User: Which surface of its target does this minibinder cover? The target is the bacterial UPF0102 protein DRQ17_01990.

Target sequence: MVHAPYTGGHSDLSPKYRDIGEKTAVDFLLKKGYKILEKNFRFGKLEVDIIALKNDTIVFVEVKRREKSDFGSPEEFVDARKQRRVMKVAKFYMSRNGLFDTHHVRFDVISITGEEILHIEGAYREH

Starting binder: MIVRKRLKVPARPGEPDITVDVEYDSDDDDPDLIEATATDVDTGKRYFALLYYEDGKLKARLAPQ

Advisor: It covers a helical face running from target R81 to R96, rich in arginine and lysine, and the neighboring patch around F43 and L46. Binder L33, L50 and Y52 lie against target F92, while D28, D30 and E35 form salt bridges with basic side chains. All structures here are computed, so every effect on binding is a prediction, not a measurement.

User: What does L50H do to the binder?

Advisor: Predicted affinity decreases sharply. The leucine, on strand 4, rests against target K91 and F92, and with histidine the complex cannot be placed reliably. A polar ring probably suits this greasy contact poorly.

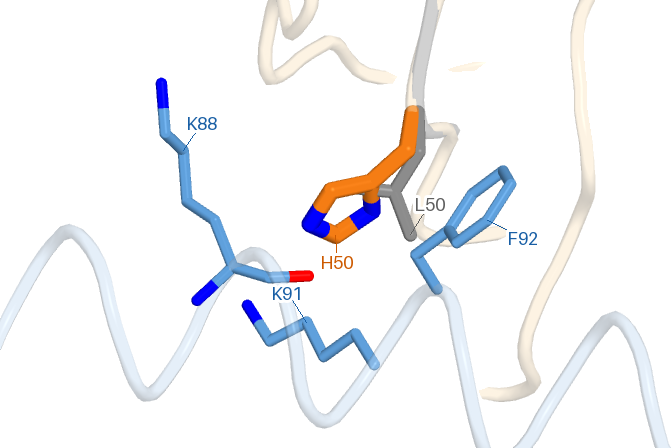
L50H overlaid on the earlier pose near target K88, K91 and F92, with the old side chain gray, the new one orange and target residues blue. Here and below, any dashes link polar atoms that lie close in one sampled model; a bond that most other predictions lack is treated as absent in the text.

User: And A11N?

Advisor: It ranks better and becomes the running best. Neither side chain at this loop position touches the target consistently. Elsewhere, binder E35 no longer sits near the like-charged target E126, but binder D30 loses a backbone hydrogen bond to target K88, so the contacts give no clear explanation.

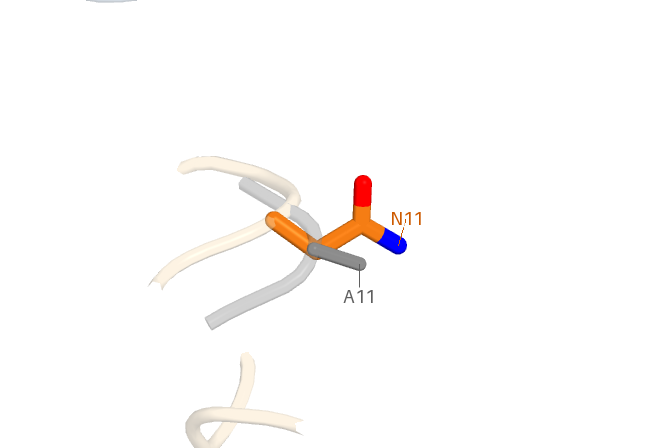
A11N, with no target residue near enough to draw.

User: How does L62R fare?

Advisor: The predicted effect is negative, so leucine stays. Both residues on strand 5 make a backbone hydrogen bond to target S95, and the variant adds others elsewhere. The contacts do not account for the drop.

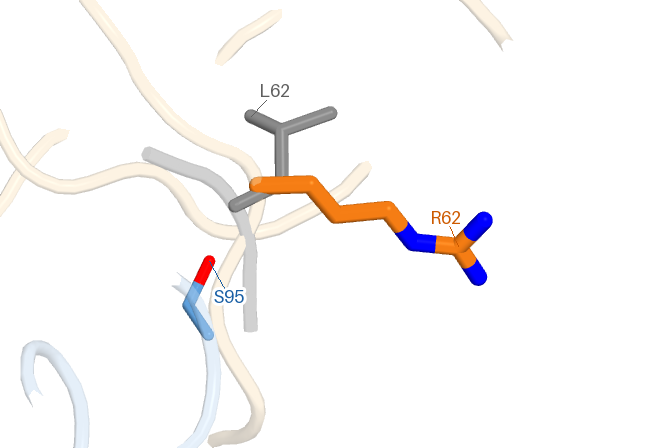
L62R beside target S95.

User: What about Y52R+L62I?

Advisor: This variant scores far below the running best. On strand 4, tyrosine lies against target F43 and F92, whereas arginine meets F43 and G44. I62 loses the bond to target S95 and only grazes F92. New salt bridges from binder D32 do not compensate, and neither change can be blamed individually.

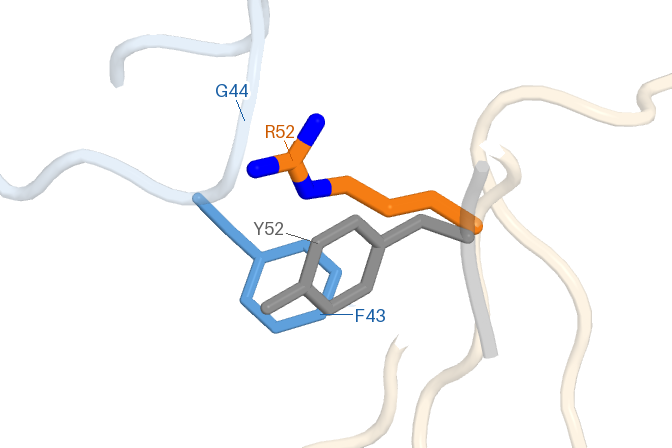
Y52R near target F43 and G44, with the old binder overlaid on the new pose.

User: What happens with R61L?

Advisor: It ranks worse. Leucine on strand 5 touches target F92 and R96 just as arginine does, so the contacts leave the result unexplained.

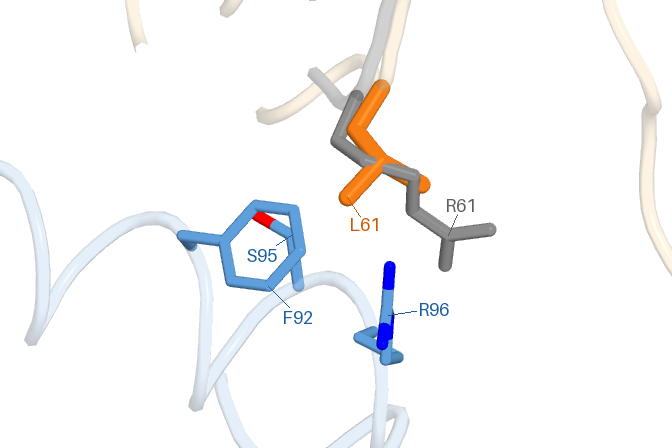
R61L beside target F92, S95 and R96.

User: And Y52N?

Advisor: Predicted affinity decreases. The tyrosine's packing against target F43 and F92 gives way to a faint touch on F43 and G44, and binder L33 loses target L46. A small amide probably cannot replace the ring's broad surface.

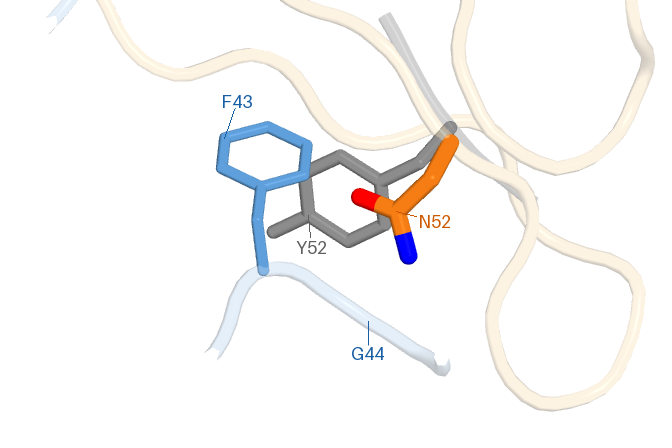
Y52N near target F43 and G44, with the old binder overlaid on the new pose.

User: How does R12E+L33E compare?

Advisor: It is predicted to be very damaging, and no dependable pose emerges. Binder R12, in a loop, has a salt bridge with target D101, which glutamate could repel. L33, on strand 3, nestles among target F43, L46, K88 and F92, where burying a charge could be costly. Either change might be responsible.

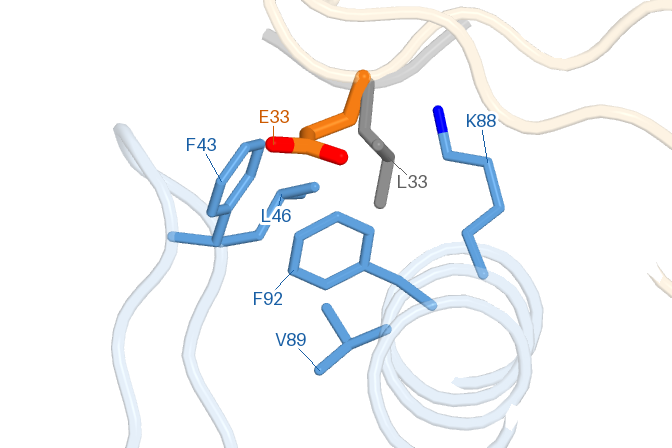
L33E overlaid on the earlier pose near target F43, L46, K88, V89 and F92.

User: What does D30R do?

Advisor: The variant ranks far worse. The loop aspartate pairs with target R81, R85 and K88, while arginine finds no lasting contact. Binder D28 and E35 also lose salt bridges. Repulsion from the basic helix is the likely cause.

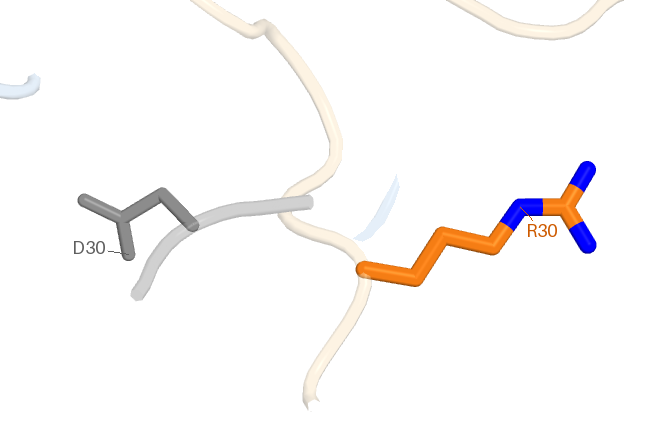
D30R with the old binder overlaid on the new pose and no target residue near enough to draw.

User: What about L50Q+R61E?

Advisor: The predicted effect is strongly negative, with no trustworthy pose. In the running best, L50 touches target K88, K91 and F92, and R61 touches F92 and R96. Both positions border that phenylalanine, but this variant cannot separate their effects.

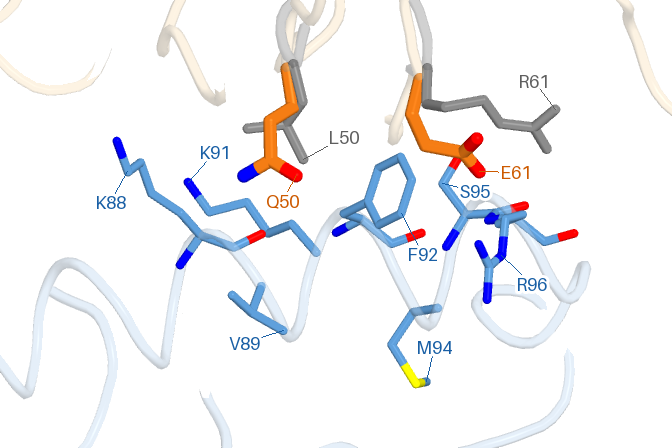
L50Q+R61E overlaid on the earlier pose near target K88, V89, K91, F92, S95 and R96.

User: And K5L+L33M?

Advisor: Predicted affinity increases, and both changes join the running best. Position 5, on strand 1, has no consistent target contact either way. M33 keeps target L46 and K88, including the backbone hydrogen bond, and trades F43 and F92 for R85 and V89. Binder F48 now meets target K91 and F92, and binder D32 pairs with target R85. Flexible methionine may let the sheet settle more snugly, though its contribution is not isolated.

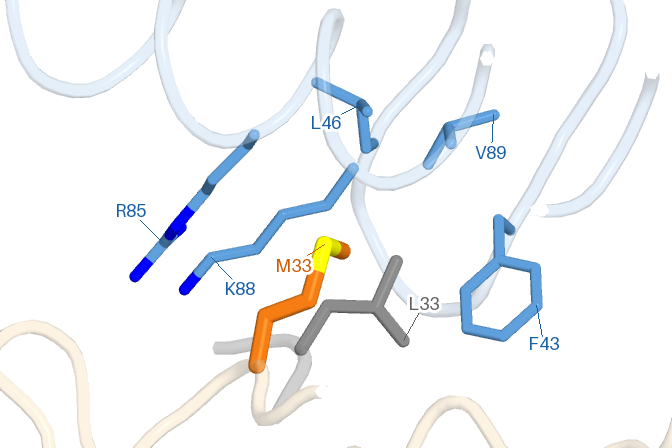
L33M near target F43, L46, R85, K88 and V89, with the old binder overlaid on the new pose.

User: How does V3I+Y52F fare?

Advisor: It is predicted to be tolerated, ranking about the same, and is not carried forward. Position 3, on strand 1, stays clear of the target. Y52 now lies against target F43 and G44, and phenylalanine does likewise, suggesting that the hydroxyl adds little.

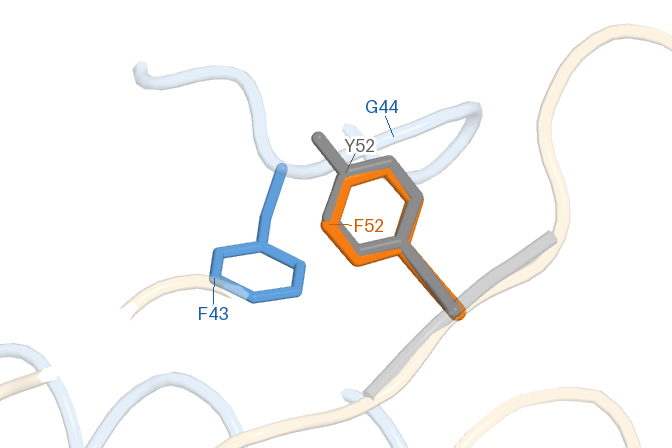
Y52F beside target F43 and G44.

User: What about binder R46K+Y53R?

Advisor: The pair is predicted to be advantageous and enters the running best. Both positions are on strand 4, and neither holds a target contact before or after. The contacts cannot say why it helps, or which change matters.

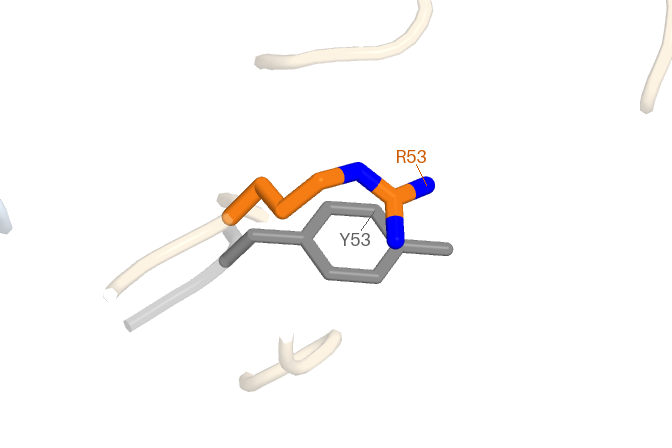
Y53R, with no target residue near enough to draw.

User: What does L50Q do alone?

Advisor: It scores far below the running best. Leucine now sits among target F43, K88, V89 and F92, and glutamine leaves the pose unresolved. The two are similar in size, so polarity is the probable problem. This change could also suffice to explain the L50Q+R61E result.

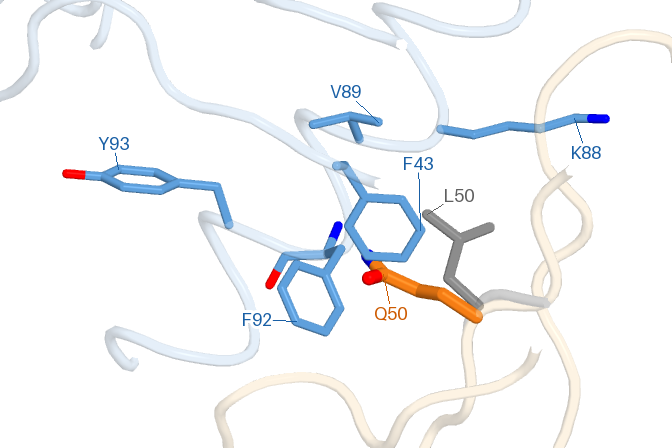
L50Q overlaid on the earlier pose near target F43, K88, V89, F92 and Y93.

User: And R4K+Y52F?

Advisor: Predicted affinity is essentially unchanged, so the running best stands. Position 4, on strand 1, has no steady partner on the target with either residue. F52 again preserves the contacts with target F43 and G44, consistent with the ring being what counts.

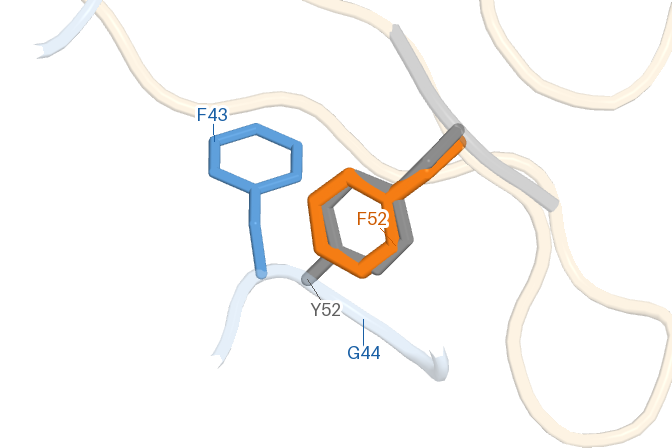
Y52F beside target F43 and G44.

User: What happens with E35L?

Advisor: It ranks far worse. The glutamate on strand 3 leans on target K88 and forms a salt bridge with K91. Leucine instead meets F43, K91 and F92, and the binder shifts. Binder D32 loses its bridge to target R85, M33 loses its packing on K88, and N11 loses a hydrogen bond it has by now formed with the R96 backbone. The charge pair probably helps hold the binder in register.

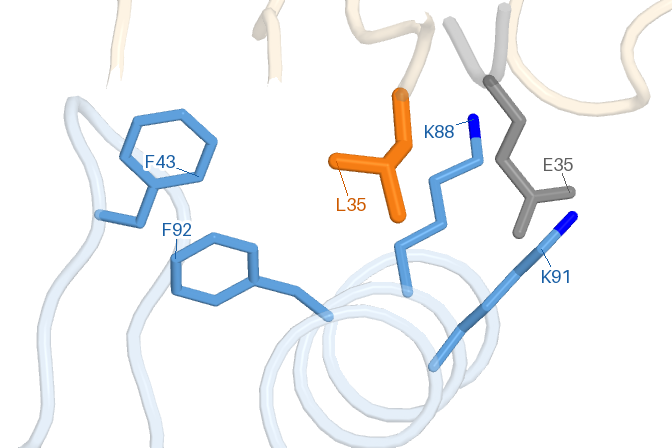
E35L beside target F43, K88, K91 and F92.

User: How does L50Y+E54L compare?

Advisor: Predicted affinity decreases steeply, and the placement becomes unreliable. L50 fills the space among target F43, K88, V89 and F92, while E54, also on strand 4, only brushes G44. Tyrosine may be too bulky or polar there, in keeping with the other replacements at 50, but E54L could contribute.

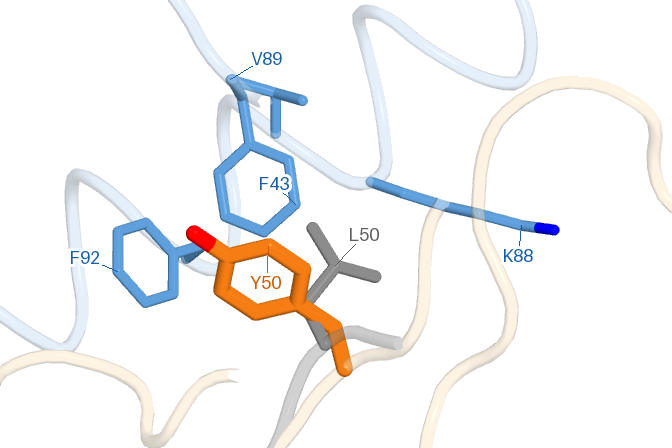
L50Y overlaid on the earlier pose near target F43, K88, V89 and F92.

User: Which design is best overall?

Advisor: The one carrying K5L+A11N+L33M+R46K+Y53R. It ranks far better than the start, with a confidently predicted interface.

Final binder: MIVRLRLKVPNRPGEPDITVDVEYDSDDDDPDMIEATATDVDTGKKYFALLYREDGKLKARLAPQ

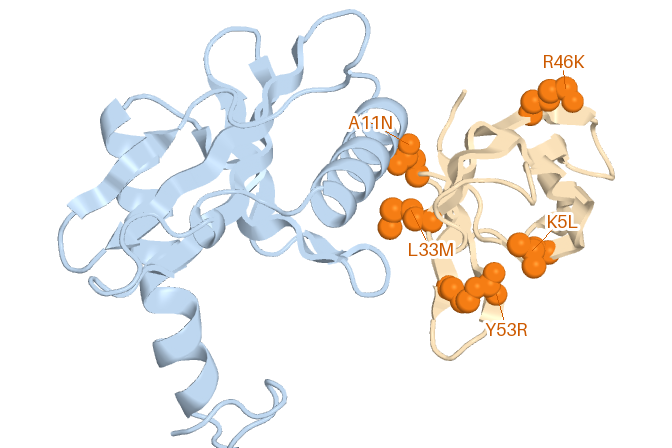
The final complex, with the target pale blue, the binder pale orange and side chains that differ from the start as orange spheres.

User: So what does this target want from a binder?

Advisor: The predictions favor a nonpolar center over target F43, L46, V89 and F92. That means leucine at binder position 50, methionine or leucine at 33, and tyrosine or phenylalanine at 52, with F48, A63 and R61 also covering target F92. Arginine is preferred to leucine at 61, and leucine to arginine at 62, for unclear reasons.

Around that center, they favor acidic side chains facing the basic helix: binder D30 and E35 pair with target R85 and K91, supported by D28 and D32, which are not varied here. They disfavor a polar residue at 50, loss of the ring at 52, a positive charge at 30, and trading the salt bridge at 35 for hydrophobic contact.